Biochemist: Which surface does this antibody Fv cover on our target, a thioredoxin family protein from Leptospira meyeri?

Target: MGIAKDSNRKLIVVFGADWCPDCRALDGIFREPELKALLKENFILFKVDVGRFDKNLSLNEKLGDPIHNGIPALVVIEPTGKILTSTKGGEFSNASKMTKEQVLEYLYRL

Starting Fv: VH: QVQLVQSGAEVKKPGSSVKVSCKASGGSFSDYDYSWVRQAPGQGLEWMGGIILIKDTTNYAQKFQGRVTITADESTSTAYMELSSLRSEDTAVYYCARTDEDNYYPFLAAIWGQGTMVTVSS VL: DIQMTQSPSTLSASVGDRVTITCRASQSTYGLLAWYQQKPGKAPKLLIYKISNLQSGVPSRFSGSGSGTEFTLTISSLQPDDFATYYCQQFGVIPLTFGGGTKVEIK

Structure prediction before any mutation:
Amino acid sequence: MGIAKDSNRKLIVVFGADWCPDCRALDGIFREPELKALLKENFILFKVDVGRFDKNLSLNEKLGDPIHNGIPALVVIEPTGKILTSTKGGEFSNASKMTKEQVLEYLYRL
Amino acid sequence: QVQLVQSGAEVKKPGSSVKVSCKASGGSFSDYDYSWVRQAPGQGLEWMGGIILIKDTTNYAQKFQGRVTITADESTSTAYMELSSLRSEDTAVYYCARTDEDNYYPFLAAIWGQGTMVTVSS
Amino acid sequence: DIQMTQSPSTLSASVGDRVTITCRASQSTYGLLAWYQQKPGKAPKLLIYKISNLQSGVPSRFSGSGSGTEFTLTISSLQPDDFATYYCQQFGVIPLTFGGGTKVEIK
């Protein structure tokens, strides 16, 4: 939160868990060269562990319950602190079935 | 083929304890979560608790907290559920279940034992 | 605890019918919802996990859908092997909880 205010980049908060296959798949896509470069230049990435849906739930609630329909879930926050978008509809909950191009398209719309 | 083979039917008196075994065959034992689910005659399914072997942690439904103990023995590939202070309403079929090999989700019951009938009567 | 409410409790249908069973959760399951089939005297069988993912070996006439707190199991064309009791289960929040079941009977 405070880091985004000190830089002129949007904050992407990623809610996930170590056990989650779709969370690992999304993380793998984020590490590919094209996405890594896009993320580094335009965003600050911050990961939040929800454990077995028993950790960091107060932050999840404060950010509008993005994990409502599954993880991984993303909330994008402008440098002002305003929430720009949330994947509350479960848009990334089957990330293991998503392509790099689909994730790029999402990021470009931000 | 992974199979979960449970111990045989038991008849118990109120106030006693029962320990049901669940032996896994045909695969790694320690990579999976094991759950215990019971079903009273003519009724639905009730999750009692489970064990995550990789983390050596157990979780119990609050209703059974203090009466149920779930353990595992890696050397024999066997999970156990012990229920104490038995009452007549504990009469049920007790199932063990295991997570999937290819699609792991904590406590998702992909593979089931045959069930163990436990009858509690005076 | 998350309360899981299934409807209907009993359903009469004929071979070839489209069957729909609903399940409502008292709060979010975080997308971790499963469907099981159980025949008399047998253990439950996993059909669908995480709302809509078909378990290996389950016929494609079974499908799942839903979001938030409302979920549906659909059998597109009922077969003789499908007369059974069906349970939804949330596995997102401890304790894991099942719906009361839906018995699908021959009309």

Structural biologist: Mostly loops and neighbouring helices, where the target's aromatic Trp19 and Phe53 lie among charged and polar residues. The structures and outcomes here are all computed predictions, not measurements. Numbering runs sequentially along each chain.

Biochemist: Light-chain Tyr30, in CDR-L1, rests against target Phe53 and Ile67. Should Tyr30Leu count as a predicted gain in binding?

Structural biologist: No, it is predicted to lose heavily. The mutant has no reliable docked position, so I can only infer that leucine cannot replace the broad ring against this hydrophobic patch.

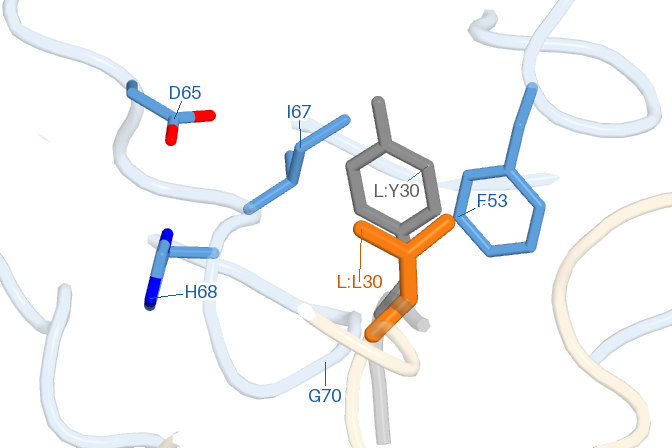
Light-chain Tyr30Leu, with the old side chain gray, the new one orange, and target Phe53, Asp65, Ile67, His68 and Gly70 blue. Throughout, dashed lines are the polar contacts of just the one model drawn; the description keeps to bonds found in a majority of the models.

Biochemist: Light-chain Gly31 grazes target His68, Asn69 and Gly70. Would Gly31Leu disrupt modelled binding?

Structural biologist: Yes, severely. No convincing complex emerges, perhaps because a bulky side chain has no room so near the target loop.

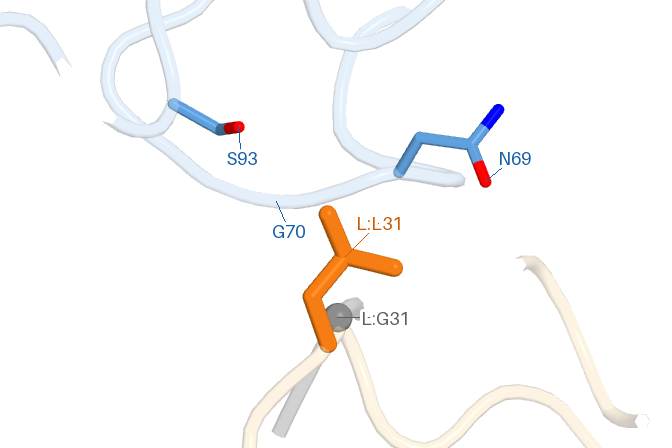
Light-chain Gly31Leu beside target Asn69, Gly70 and Ser93.

Biochemist: Light-chain Lys50, in CDR-L2, forms a salt bridge with target Asp22 and hydrogen bonds to Asn94 and the Ser93 backbone. Would Lys50Tyr improve our hit?

Structural biologist: No, the prediction is a large setback, with uncertain docking. Tyrosine lacks the positive charge that pairs with Asp22, which probably matters.

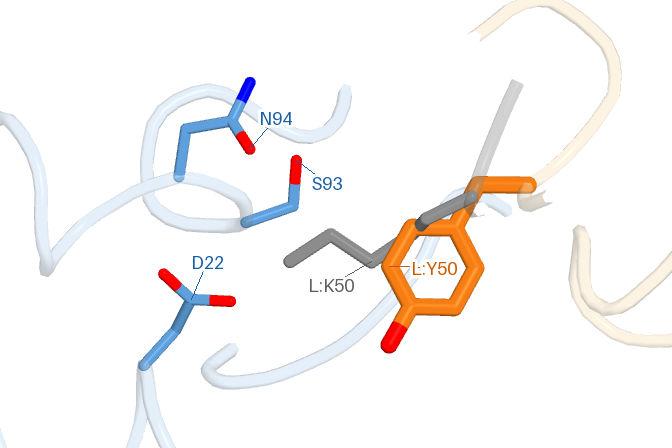
Light-chain Lys50Tyr with target Asp22, Ser93 and Asn94.

Biochemist: Light-chain Thr29, in CDR-L1, makes no consistent target contact. Would Thr29Tyr be expected to bind less well than the parent, our best design so far?

Structural biologist: Yes, far less well, and it cannot be placed reliably. The contacts don't explain this; the ring may distort the loop.

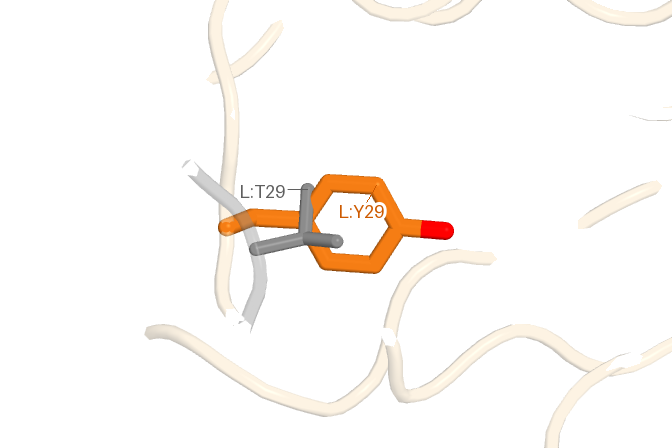
Light-chain Thr29Tyr, with no target residue near enough to show.

Biochemist: Light-chain Gly92, in CDR-L3, brushes target Arg52 and Phe53. Does Gly92Ala show enhanced predicted affinity?

Structural biologist: No, comparable. Alanine settles against Phe53, and heavy-chain Tyr104 meets target Trp19, but these contacts apparently add little. Glycine stays.

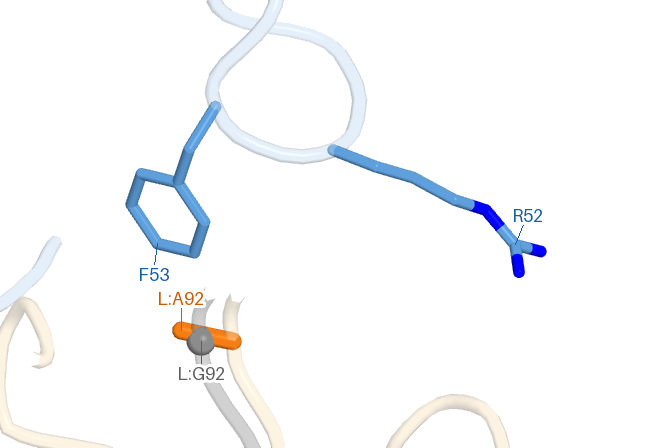
Light-chain Gly92Ala beside target Arg52 and Phe53.

Biochemist: At that same lightly engaged glycine, should light-chain Gly92Arg be considered a computed gain in binding?

Structural biologist: No, a loss. Arginine lies against target Phe53 and makes a backbone hydrogen bond to Arg52. Heavy-chain Tyr105 gains contact with target Trp19, and light-chain Tyr30 with His68, but light-chain Ser28 loses its hydrogen bond to His68. That loss, or positive charge beside Arg52, may outweigh the added packing.

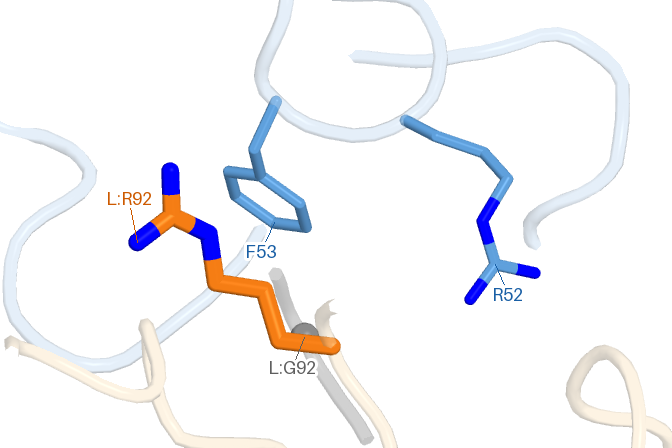
Light-chain Gly92Arg beside target Arg52 and Phe53.

Biochemist: Heavy-chain Tyr105, in CDR-H3, leans on target Pro21. Would Tyr105Lys disrupt predicted binding?

Structural biologist: Yes, badly. Lysine only skims target Pro21 and Asp22, forming no salt bridge. A flexible, charged chain seems a poor substitute for a ring against proline.

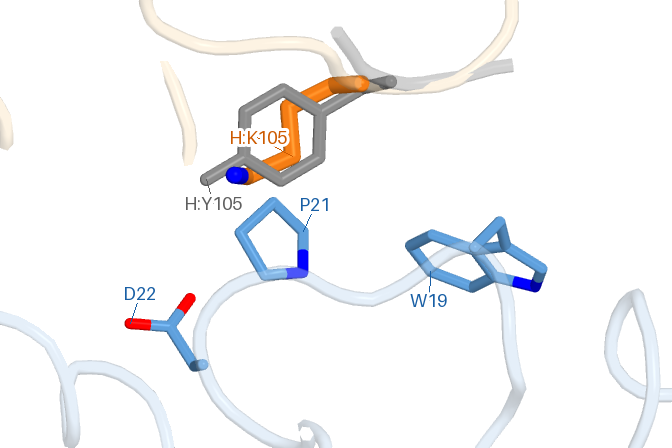
Heavy-chain Tyr105Lys with target Trp19, Pro21 and Asp22.

Biochemist: Neither heavy-chain Ile52 in CDR-H2 nor light-chain Ser52 in CDR-L2 touches the target consistently. Would heavy-chain Ile52Asp + light-chain Ser52Asp improve our hit?

Structural biologist: Yes, it is a predicted improvement and becomes the parent. Light-chain Asp52 hydrogen bonds to target Asn94, whose amide suits a carboxylate. Heavy-chain Tyr104 and Tyr105 now press on target Trp19, and light-chain Ile94 on target Arg52. The interface may seat better overall, but neither swap can be credited alone.

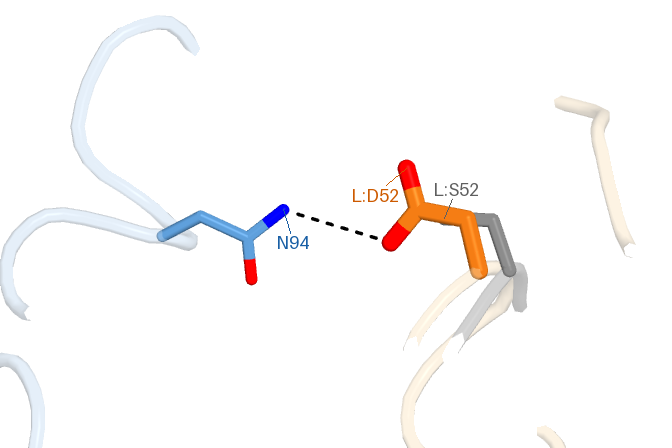
Light-chain Ser52Asp with target Asn94.

Biochemist: Heavy-chain Phe107, in CDR-H3, just reaches target Arg52. Light-chain Ser28, in CDR-L1, sits against target His68 and hydrogen bonds to its backbone. Would heavy-chain Phe107Tyr + light-chain Ser28Trp be expected to bind less well than this parent?

Structural biologist: Yes, much less well. The tyrosine rests on Arg52 and the tryptophan on His68, but serine's hydrogen bond is gone. Trading it for bulk may be costly, though the two swaps' effects cannot be separated.

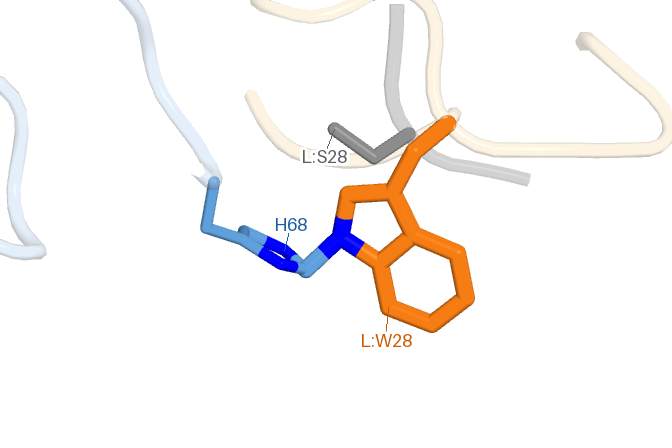
Light-chain Ser28Trp beside target His68.

Biochemist: In the parent, heavy-chain Tyr105 now spans target Trp19 and Pro21 and hydrogen bonds to Asp22. Does Tyr105Val show enhanced modelled affinity?

Structural biologist: No, diminished. Valine hardly reaches Trp19, suggesting it is too short. Light-chain Lys50 also loses its bond to target Asn94, and light-chain Ile94 its contact with target Arg52.

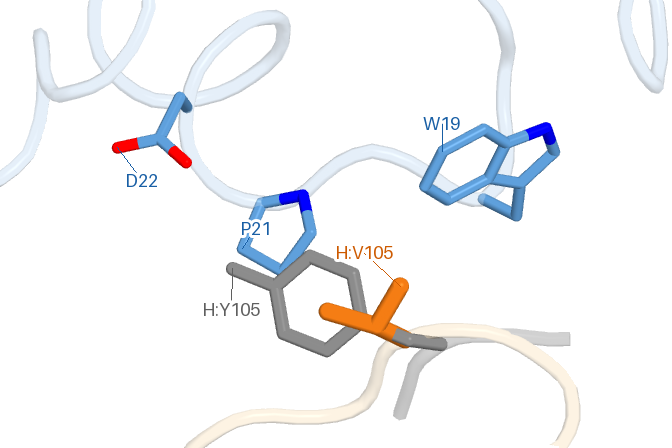
Heavy-chain Tyr105Val with target Trp19, Pro21 and Asp22.

Biochemist: Starting from those same three tyrosine contacts, should heavy-chain Tyr105Ile count as a predicted gain in binding?

Structural biologist: No, it loses too. Isoleucine keeps the Trp19 packing but misses Pro21 and Asp22, and the same two light-chain contacts disappear. Hydrophobicity alone seems insufficient without tyrosine's reach, ring and hydroxyl.

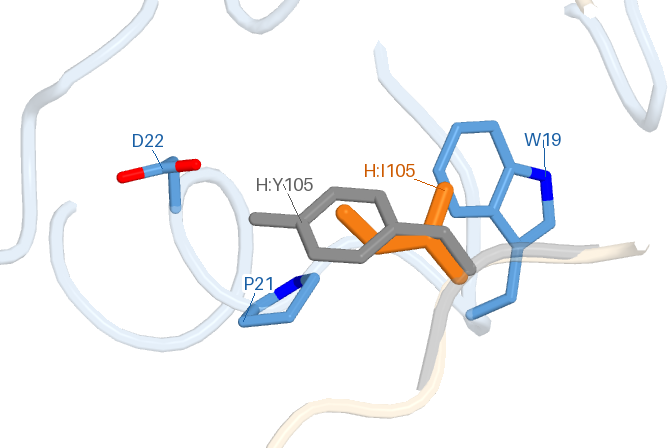
Heavy-chain Tyr105Ile with target Trp19, Pro21 and Asp22.

Biochemist: Light-chain Ser28 still touches target His68 and bonds to its backbone. Would Ser28Arg disrupt computed binding?

Structural biologist: No, it enhances predicted binding, and this mutant becomes the parent. Arginine forms salt bridges with target Glu61 and Asp65 while lying along Asp65 and His68. Reaching that acidic pair, which tryptophan cannot complement in charge, probably repays losing serine's bond and the contact between light-chain Ile94 and target Arg52.

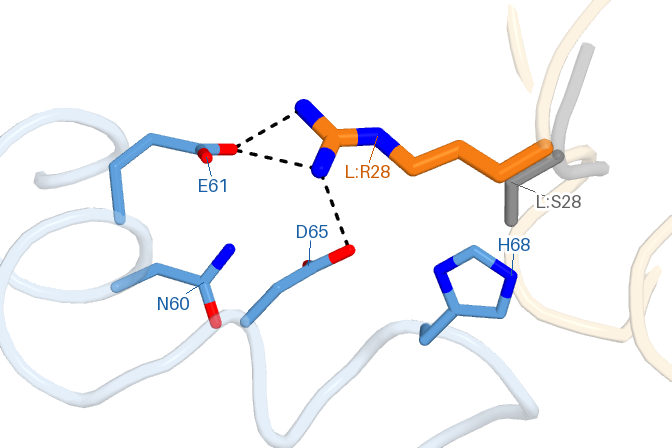
Light-chain Ser28Arg with target Asn60, Glu61, Asp65 and His68.

Biochemist: Heavy-chain Asp33, in CDR-H1, grazes target Arg52. Light-chain Tyr30 covers target Phe53 and Ile67 and shares a backbone hydrogen bond with Gly70. Would heavy-chain Asp33Glu + light-chain Tyr30Val improve our hit?

Structural biologist: No, a major predicted setback. Glutamate finds no stable contact; valine still meets Phe53 and Ile67 but lacks the Gly70 bond. Given Tyr30Leu, I suspect the missing ring, though either swap could contribute.

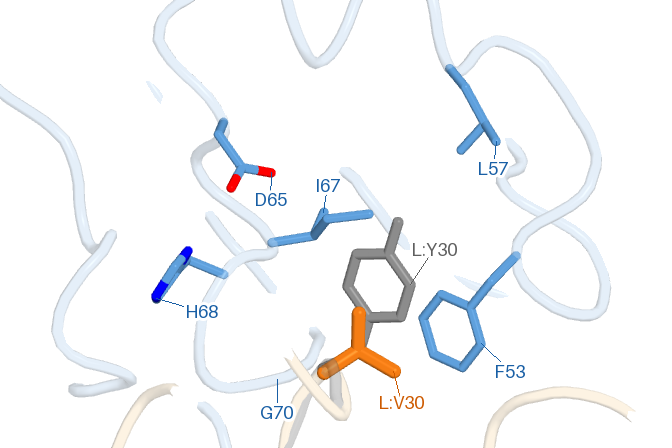
Light-chain Tyr30Val with target Phe53, Leu57, Asp65, Ile67, His68 and Gly70.

Biochemist: Heavy-chain Asn103, in CDR-H3, has no regular partner on the target. Would Asn103Tyr be expected to bind less well than the parent?

Structural biologist: No, about as well. Tyrosine finds no partner either, which likely explains the tolerance. Asparagine stays.

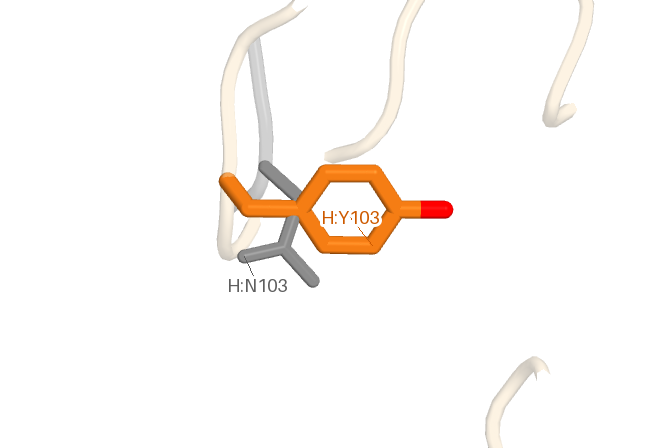
Heavy-chain Asn103Tyr, with no target residue near enough to show.

Biochemist: Heavy-chain Lys55, in CDR-H2, also lacks a consistent contact. Does Lys55Glu show enhanced predicted affinity?

Structural biologist: No, comparable, so the parent stands. Glutamate only brushes target Arg52, presumably too loosely for the opposite charges to help.

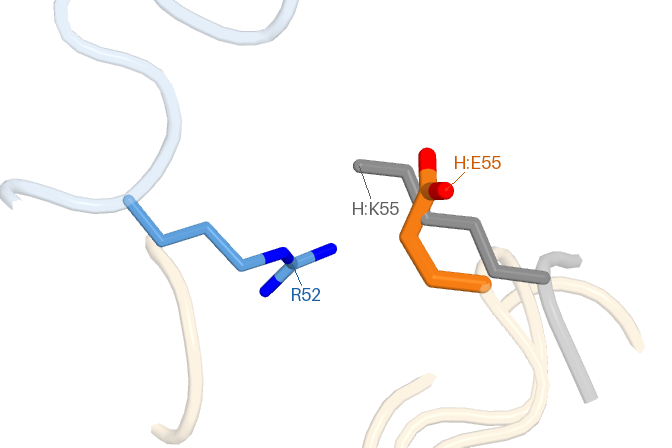
Heavy-chain Lys55Glu near target Arg52.

Biochemist: Light-chain Leu32, in CDR-L1, rests on target Phe53. Should Leu32Gln be considered a modelled gain in binding?

Structural biologist: Yes, it gains in the prediction and is kept. Glutamine still lies against Phe53, while heavy-chain Lys55 approaches the like-charged target Arg52 and heavy-chain Tyr105 loses its bond to target Asp22. These contacts don't explain the gain.

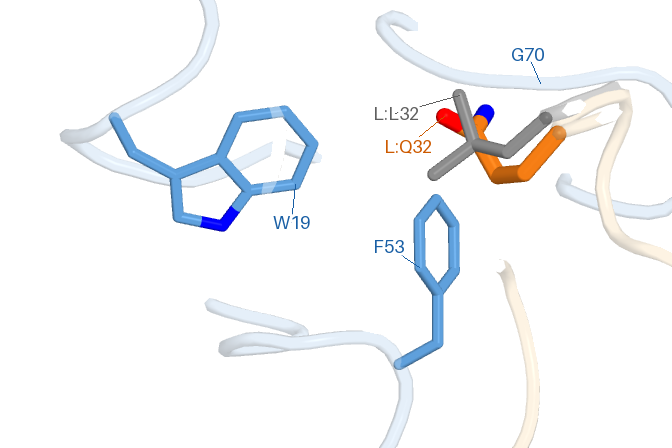
Light-chain Leu32Gln with target Trp19, Phe53 and Gly70.

Biochemist: Which design comes out best overall?

Structural biologist: The one carrying heavy-chain Ile52Asp with light-chain Ser28Arg + Leu32Gln + Ser52Asp: VH: QVQLVQSGAEVKKPGSSVKVSCKASGGSFSDYDYSWVRQAPGQGLEWMGGIDLIKDTTNYAQKFQGRVTITADESTSTAYMELSSLRSEDTAVYYCARTDEDNYYPFLAAIWGQGTMVTVSS VL: DIQMTQSPSTLSASVGDRVTITCRASQRTYGQLAWYQQKPGKAPKLLIYKIDNLQSGVPSRFSGSGSGTEFTLTISSLQPDDFATYYCQQFGVIPLTFGGGTKVEIK

It is predicted to bind far better than the start, with a confidently modelled interface. In this complex, heavy-chain Asp33 and Asp52 both form salt bridges with target Arg52, although that Asp52 has no consistent contact when first introduced.

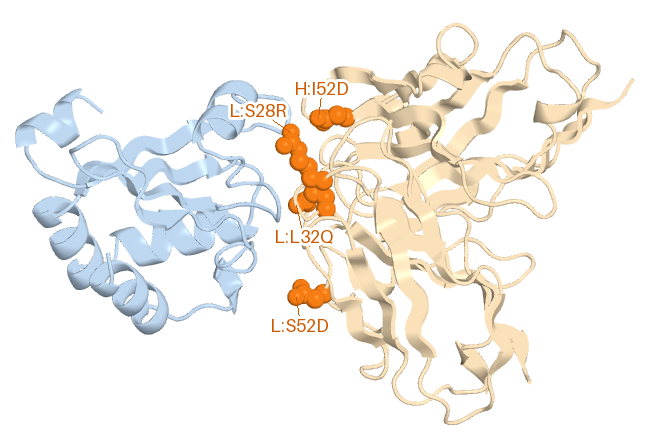
The whole final complex, with the target pale blue, the binder pale orange and side chains that differ from the start as orange spheres.

Biochemist: So what does this target want from a binder?

Structural biologist: The predictions favor tyrosines on its two hydrophobic patches: light-chain Tyr30 on target Phe53 and Ile67, and heavy-chain Tyr105 on target Trp19 and Pro21, flanked by heavy-chain Tyr104 and Pro106. Around them they favor complementary charges: light-chain Arg28 for target Glu61 and Asp65, light-chain Lys50 for target Asp22, and heavy-chain aspartates near target Arg52. Polar light-chain residues complete the fit, with Asp52 and Asn53 bonding to target Asn94, and Gln32 beside target Phe53.

They argue against bulk at light-chain positions 29 and 31, arginine at light-chain 92, giving up the charge of light-chain Lys50, and trading light-chain Tyr30 or heavy-chain Tyr105 for an aliphatic side chain.